The starting design is a nanobody bound, in the model, to the YcgL domain-containing protein BFR57_06410 from Idiomarinaceae. All structures and binding outcomes here are computed, and none comes from an experiment.

Target sequence: MLCDVFKSSKKSDTYLYLPLGSEFDELPEALVNHFGTPQKIMTINLDKRDQLARISVEELKQHLVEPGYYLQLPPQQESML

Starting nanobody: QVQLVESGGGVVQPGRSLRLSCAASGSTLKIIVMGWYRQAPGKQRELVASINIDTGRKNYADSVKGRFTISRDNSKNTMYLQMNSLKPEDTAVYYCYAKAYIEISDDVVERFDYWGQGTQVTVSS

Co-folded model of the target and the binder:
Amino acid sequence: MLCDVFKSSKKSDTYLYLPLGSEFDELPEALVNHFGTPQKIMTINLDKRDQLARISVEELKQHLVEPGYYLQLPPQQESML
Amino acid sequence: QVQLVESGGGVVQPGRSLRLSCAASGSTLKIIVMGWYRQAPGKQRELVASINIDTGRKNYADSVKGRFTISRDNSKNTMYLQMNSLKPEDTAVYYCYAKAYIEISDDVVERFDYWGQGTQVTVSS
């Protein structure tokens, strides 16, 4: 499974993970408005790793299936969604 | 080098059903999205339905939700669009669509879009 990673234009140290082929405008309107203009920073092959810095690949894949994205907030913030 | 061949279009009365098929062939590229677009005379091409191959997630235009169903048969490399409760406003040329990719290196992916030639769907009394 391949994954695109985007950086938020509005929120510091805030990243969005999408499955390859998913479009940013398919996401909930509130998230799109809050995140701002996305800047794609990389593509990751999740089959080549077991762990990312703050989440396991297994857990990330679960989020990419449902709800279809993973929002990573700055450290020490509680999850907003 | 992905080839997409649509079939199943035709002329039907309002309230009837049609099933479109799209067969993909000719390439070892990995397909990541398959879907359907349509274009009515004088209108821009619009997304009807899509499926992400890796996640299985489906996306539908609001105008077709609850009436149209996208599905895929992995064994035949074929995608389907079941169109129920057809309306005159569904009249359009329907295009099969695919996104494919190739991994060039560890962090570099090249993406390709492929289109079918289209099949006419006409809903008329």

Residues are numbered sequentially along each chain, without an antibody numbering scheme. The nanobody's CDR1 rests on the target's loop at Leu20 and Gly21. CDR2 meets the same loop, along with the target's Met1 and its stretch from Val65 to Gly68. CDR3 covers the target's Leu2 and makes polar contacts with its Asp4, Glu23, Asn45 and Lys48. Each variant is built on the baseline, the best design so far, and compared with it.

## Variant 1: position 107

Glycine goes in place of CDR3's Asp107, which only grazes the target's Thr43. The predicted consequence for complex formation is a gain, and this becomes the baseline.

Glycine also just brushes Thr43, but the binder's Asp106 switches its salt bridge from the target's Lys48 to Arg49. The binder's Glu103 now packs against the target's Asn45, while its Lys99 loses a backbone hydrogen bond. Glycine's flexibility may let the loop settle better.

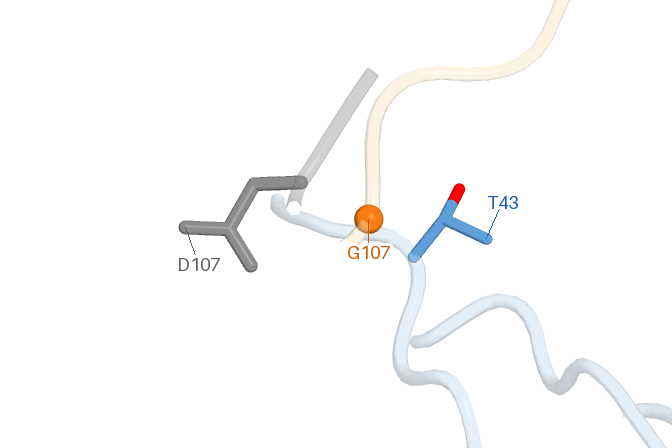
Glycine in place of Asp107 near the target's Thr43, with the old side chain gray, the new residue orange and target residues blue. Each close-up shows one of several predicted models, with close polar atoms joined by dashes; only those that persist from model to model count as bonds in the text.

## Variant 2: position 103

Aspartate in place of Glu103 shortens a CDR3 residue that hydrogen-bonds to the target's Asn45 and forms a salt bridge with its Lys48. The modelled complex seems far more loosely bound.

No reliable pose emerges. The charge is unchanged, so reach probably matters.

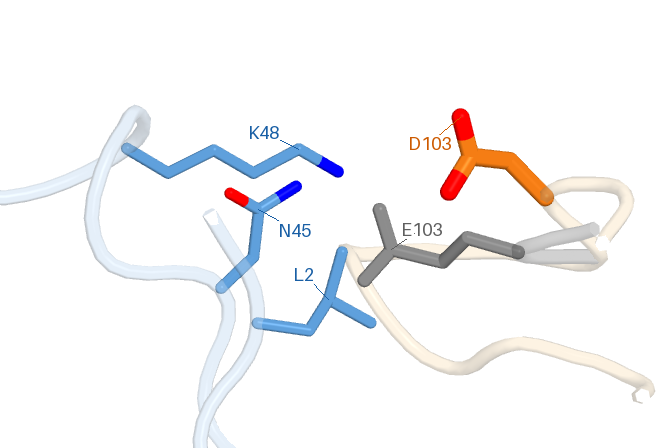
Aspartate in place of Glu103, overlaid on the baseline pose, with the target's Leu2, Asn45 and Lys48.

## Variant 3: position 57

Lysine goes in place of CDR2's Arg57, which hydrogen-bonds to the target's backbone at Val65 and Pro67, pairs with Glu66 and lies against Gly68. In the prediction, the binder underperforms the baseline.

Lysine only skims the target's Pro67 and Gly68. It keeps the charge but apparently cannot substitute for arginine's broad guanidinium group, which donates several hydrogen bonds at once.

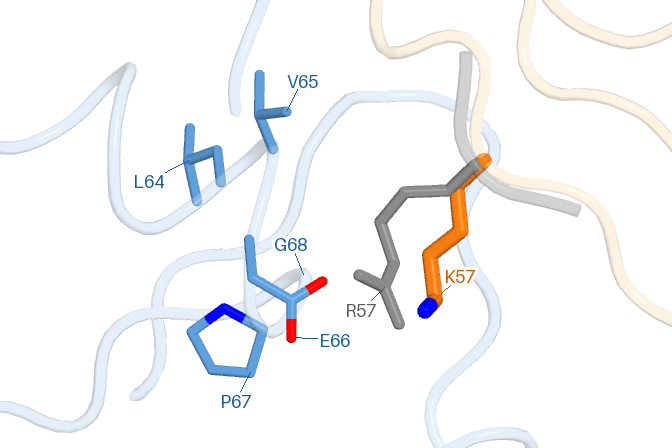
Lysine in place of Arg57, beside the target's Leu64 to Gly68.

## Variant 4: position 107

Histidine in place of Gly107 adds a ring where the binder scarcely meets the target's Thr43. One would expect this variant to bind more weakly than the baseline.

Histidine hydrogen-bonds to the Thr43 backbone, but the binder's Asp106 loses its salt bridge to the target's Arg49. The new bond may not repay the disturbance to the loop.

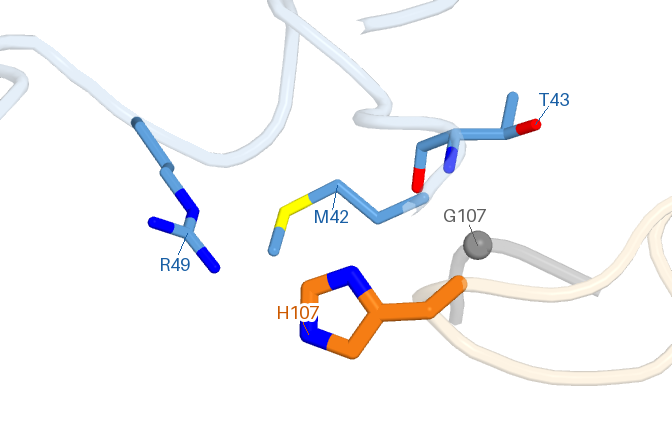
Histidine in place of Gly107, with the target's Met42, Thr43 and Arg49.

## Variant 5: position 57

Glutamate in place of Arg57 reverses the charge facing the target's Glu66 and nearby backbone. Its predicted effect is to weaken binding greatly.

The model cannot place this binder with confidence. Glutamate would likely repel Glu66, and it cannot donate hydrogen bonds to backbone carbonyls.

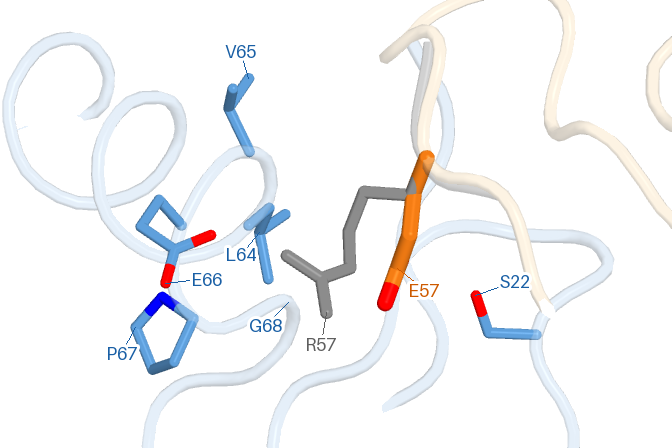
Glutamate in place of Arg57, overlaid on the baseline pose, with the target's Ser22 and Leu64 to Gly68.

## Variant 6: positions 32, 103 and 111

This variant has valine in place of Ile32, leucine in place of Glu103 and glutamate in place of Arg111. Ile32 touches the target's Leu20, and Glu103 holds its Asn45 and Lys48. Arg111, in CDR3, pairs with the target's Asp4, touches Leu20 and sits near the like-charged Lys40. If tested, the variant is expected to come out far behind the baseline.

There is no dependable pose, and the loss cannot be assigned to any one replacement.

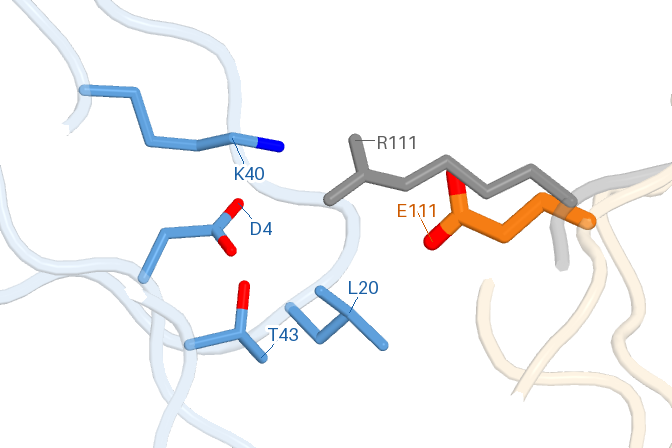
Glutamate in place of Arg111, overlaid on the baseline pose, with the target's Asp4, Leu20, Lys40 and Thr43.

## Variant 7: position 103

Tyrosine in place of Glu103 brings an aromatic ring to the contact with the target's Asn45 and Lys48. The computed consequence is a large loss in complex formation.

The pose is uncertain. Tyrosine can hydrogen-bond, but its bulk and lack of charge probably make it a poor stand-in.

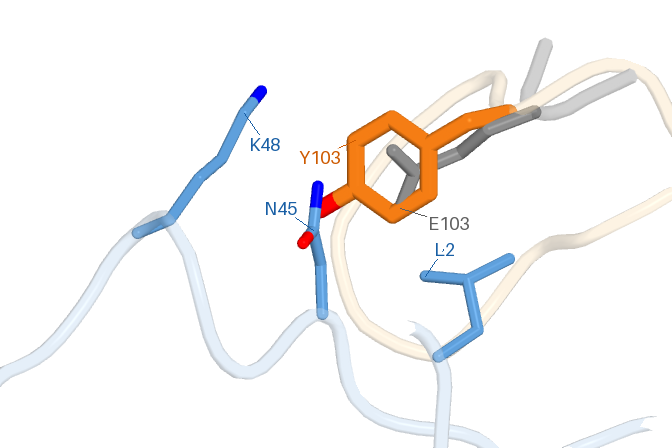
Tyrosine in place of Glu103, with the target's Leu2, Asn45 and Lys48.

## Variant 8: position 54

With tyrosine in place of Asp54, a CDR2 residue lying against the target's Met1, the modelled complex seems more loosely bound.

No trustworthy pose shows why, though the ring may be too large for this spot.

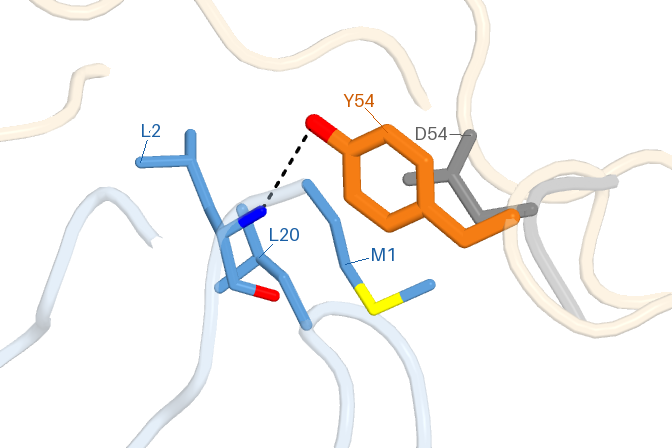
Tyrosine in place of Asp54, with the target's Met1, Leu2 and Leu20.

## Variant 9: positions 55, 107 and 111

Here leucine goes in place of both Thr55 and Gly107, and isoleucine in place of Arg111. Thr55, in CDR2, touches the target's Pro19 and Val65, while Gly107 grazes its Thr43 and Arg111 pairs with its Asp4. The binder is predicted to underperform the baseline badly.

The model finds no convincing arrangement, and the three hydrophobic replacements cannot be judged separately.

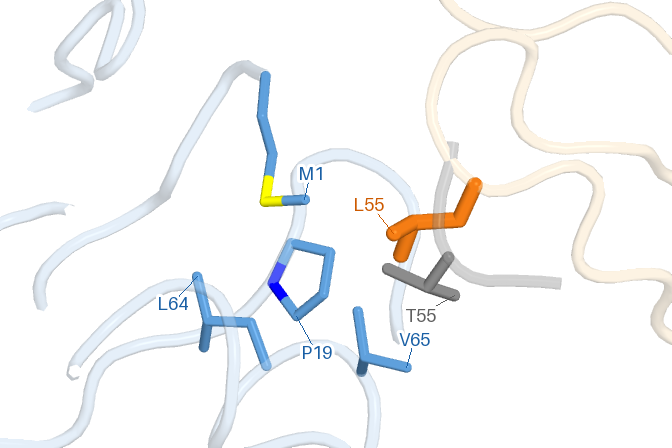
Leucine in place of Thr55, with the target's Met1, Pro19, Leu64 and Val65.

## Variant 10: position 106

Tryptophan goes in place of CDR3's Asp106, the salt-bridge partner of the target's Arg49. One would expect much weaker binding than the baseline's.

The binder has no well-defined placement. A small acid plausibly suits the target's basic Lys48 and Arg49 better than a large neutral ring does.

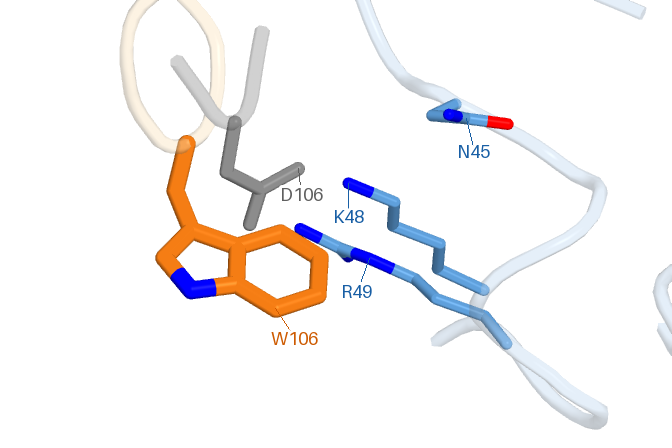
Tryptophan in place of Asp106, with the target's Asn45, Lys48 and Arg49.

## Variant 11: position 111

Asparagine in place of Arg111 puts a short, neutral side chain where arginine meets the target's Asp4, Leu20 and Lys40. This is predicted to weaken binding sharply.

No credible pose results. Asparagine may be too short, or may lack a charge needed for pairing here.

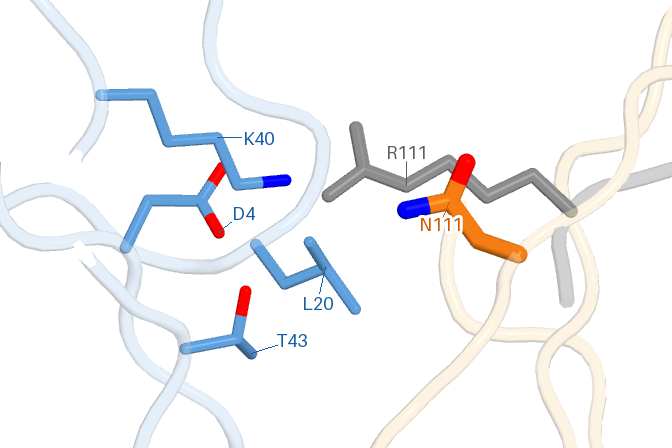
Asparagine in place of Arg111, with the target's Asp4, Leu20, Lys40 and Thr43.

## Variant 12: position 111

Glutamate in place of Arg111, now on its own, reverses the charge between the target's Asp4 and Lys40. The prediction puts it ahead of the baseline, so it is carried forward.

The contacts do not readily explain this. Glutamate sits near the like-charged Asp4, and the binder's Lys99 loses its salt bridge to the target's Glu23. However, the binder's Asp106 and Val109 gain packing against the target's Lys48 and Leu2, respectively. Since asparagine fares poorly, removing positive charge is not enough, and an acid may suit the neighborhood of Lys40.

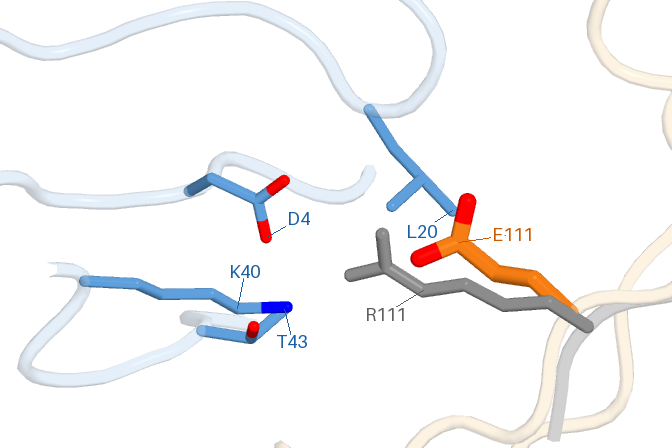
Glutamate in place of Arg111, with the target's Asp4, Leu20, Lys40 and Thr43.

## Variant 13: position 32

Phenylalanine in place of Ile32 enlarges the CDR1 residue resting on the target's Leu20. The predicted consequence for the complex is a loss.

The ring touches the target's Leu20 and Gly21, but the binder's Arg57 and Asp106 lose packing against the target's Val65 and Lys48. Extra bulk may nudge the whole binder out of position.

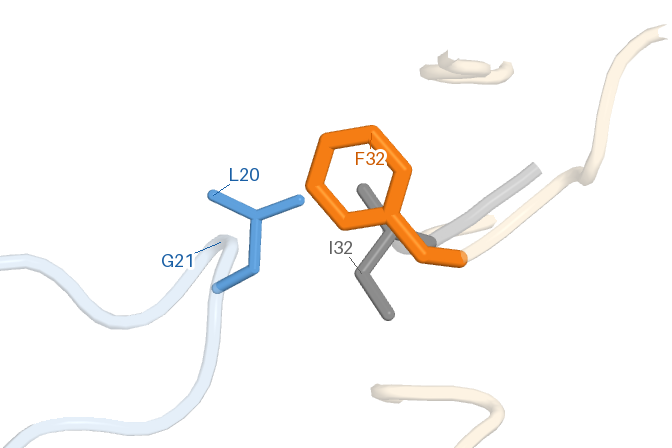
Phenylalanine in place of Ile32, with the target's Leu20 and Gly21.

## Variant 14: position 103

With leucine in place of Glu103, which in this baseline packs against and hydrogen-bonds to the target's Asn45, the modelled complex seems much more loosely bound.

Leucine hardly reaches the target's Leu2 and Asn45, and the binder's Asp106 loses hold of the target's Lys48 and Arg49. New contacts elsewhere do not compensate. Together with aspartate and tyrosine, this suggests that both glutamate's length and its carboxylate matter.

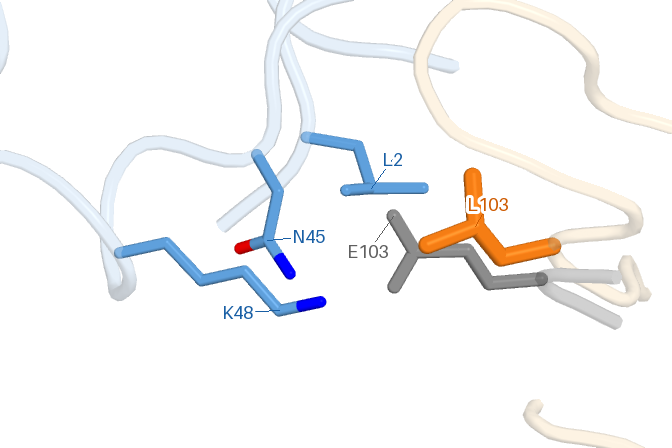
Leucine in place of Glu103, with the target's Leu2, Asn45 and Lys48.

## Variant 15: position 57

Asparagine goes in place of Arg57, which engages the target from Val65 to Gly68. The binder is computed to underperform the baseline.

Asparagine hydrogen-bonds to the target's Leu64 backbone but gives up arginine's contacts, including the salt bridge. Like lysine and glutamate, it appears unable to combine positive charge with several backbone bonds.

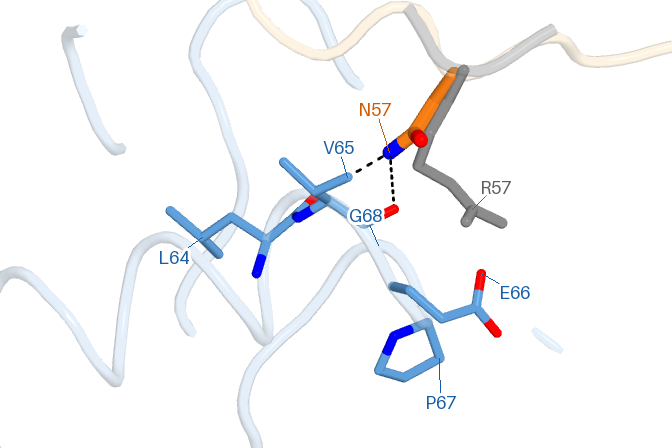
Asparagine in place of Arg57, beside the target's Leu64 to Gly68.

## Variant 16: positions 54, 103 and 109

The replacements are glutamine in place of Asp54, leucine in place of Glu103 and alanine in place of CDR3's Val109. The old residues touch the target's Met1, Asn45 and Leu2, respectively. One would expect far weaker binding than the baseline's.

Glutamine packs against the target's Met1 and Leu2 and hydrogen-bonds to the Leu2 backbone, while leucine and alanine make only glancing contact. Leucine at 103 is costly alone and could account for the loss, leaving the other replacements unjudged.

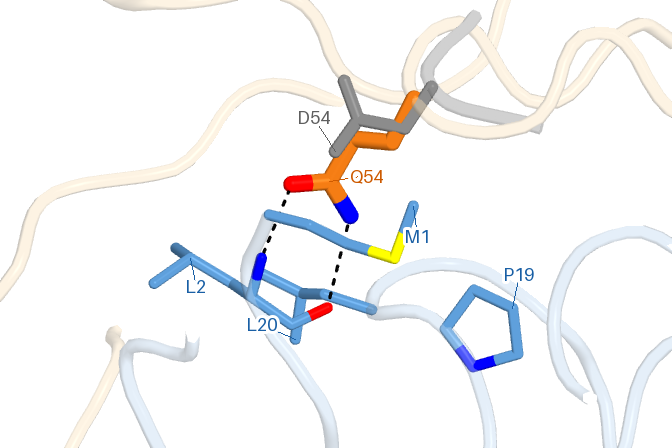
Glutamine in place of Asp54, with the target's Met1, Leu2, Pro19 and Leu20.

## Variant 17: positions 32, 33 and 54

Glycine goes in place of both Ile32 and Val33 in CDR1, and glutamine in place of Asp54. The old residues touch the target's Leu20, Gly21 and Met1, respectively. The predicted effect is to strengthen binding, and all three enter the baseline.

The glycines scarcely contact the target. Glutamine packs against the target's Met1 and Leu2 and hydrogen-bonds to its backbone at Leu2 and Leu20. The nanobody's framework also joins in: Tyr37 hydrogen-bonds to the target's Asp25, and Leu47 rests on its Asp25 and Glu26. Some packing elsewhere is lost. A slimmer CDR1 may let the framework approach, though the credit belongs to the set.

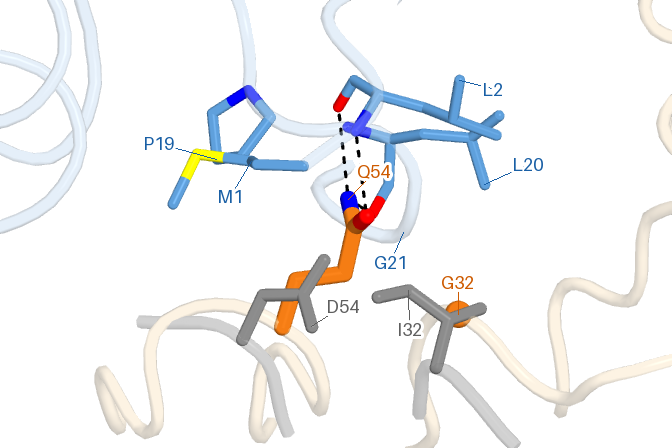
Glutamine in place of Asp54 and glycine in place of Ile32, with the target's Met1, Leu2 and Pro19 to Gly21.

## Variant 18: position 54

Isoleucine goes in place of Gln54, which bonds to the target's backbone at Leu2 and Leu20. If tested, it is expected to fall far behind the baseline.

Isoleucine packs against the target's Met1 and Leu20 but cannot make those side-chain hydrogen bonds. The binder's Asn52 also loses its bond to the target's Pro19 backbone. Despite the hydrophobic neighbors, this site seems to prefer a slender polar side chain, consistent with tyrosine's result.

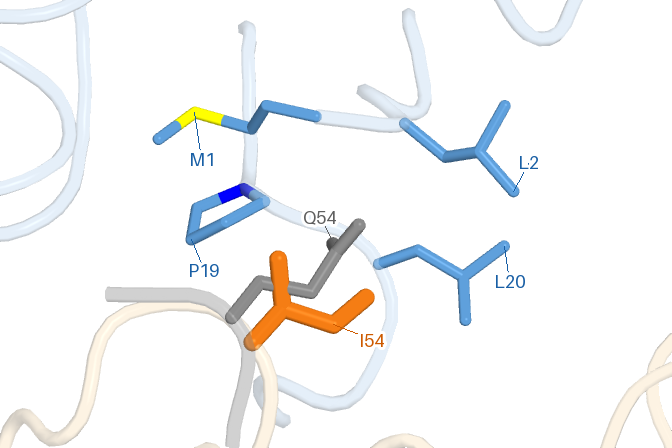
Isoleucine in place of Gln54, with the target's Met1, Leu2, Pro19 and Leu20.

## Variant 19: positions 32, 107 and 111

This variant has isoleucine in place of Gly32, aspartate in place of Gly107 and tyrosine in place of Glu111. The glycines brush the target's Leu20, Gly21 and Thr43. Glu111, still near the target's Asp4, now touches its Leu20 and forms a salt bridge with its Lys40. The computed consequence is a large loss.

Isoleucine packs against the target's Leu20 and Gly21, aspartate pairs with its Arg49, and tyrosine hydrogen-bonds to its Asp4. Yet the Lys40 salt bridge and the framework contacts of Tyr37 and Leu47 disappear. These losses may outweigh the gains, although no single replacement can be blamed.

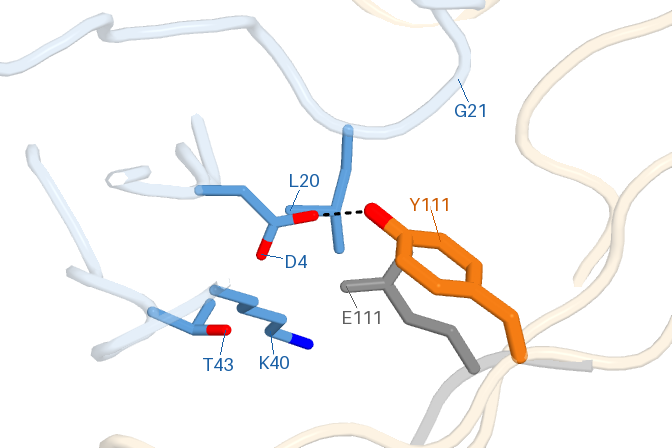
Tyrosine in place of Glu111, with the target's Asp4, Leu20, Gly21, Lys40 and Thr43.

## What the predictions favor

The best design is variant 17, which differs from the start by Gly32, Gly33, Gln54, Gly107 and Glu111. Its modelled interface is confident, and it is predicted to bind far better than the starting nanobody.

Final nanobody: QVQLVESGGGVVQPGRSLRLSCAASGSTLKIGGMGWYRQAPGKQRELVASINIQTGRKNYADSVKGRFTISRDNSKNTMYLQMNSLKPEDTAVYYCYAKAYIEISDGVVEEFDYWGQGTQVTVSS

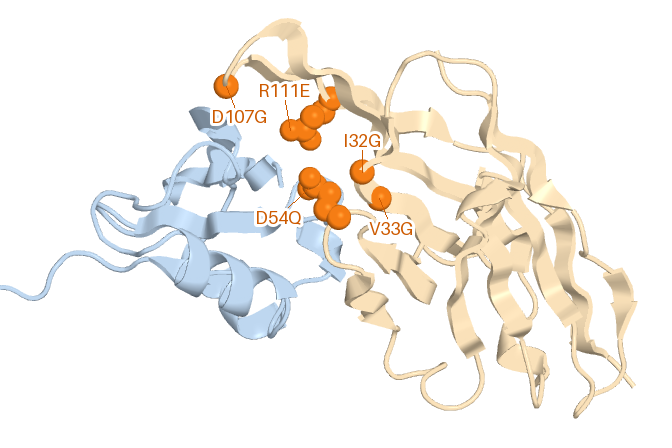
The final complex, with the target pale blue, the binder pale orange and the side chains that differ from the start as orange spheres.

The predictions favor polar side chains with the right reach. In CDR2, the binder's Arg57 holds the target's Glu66 and neighboring backbone, and its Gln54 bonds to the target's backbone at Leu2 and Leu20. In CDR3, they favor glutamate at 103 for the target's Asn45, aspartate at 106 for its Lys48 or Arg49, and glutamate at 111 near its Lys40. The binder's Tyr101 and Val109 supply hydrophobic cover for the target's Leu2, though neither is varied alone.

Elsewhere the predictions favor little bulk: glycine at binder position 107 and, as part of a set with Gln54, glycines at 32 and 33, which accompany framework contact with the target's Asp25 and Glu26. They argue against aromatic rings at 32, 54, 103, 106 and 107, against hydrophobic replacements at 54 and 103, and against assuming that the same charge will do the same job at 57 or 103.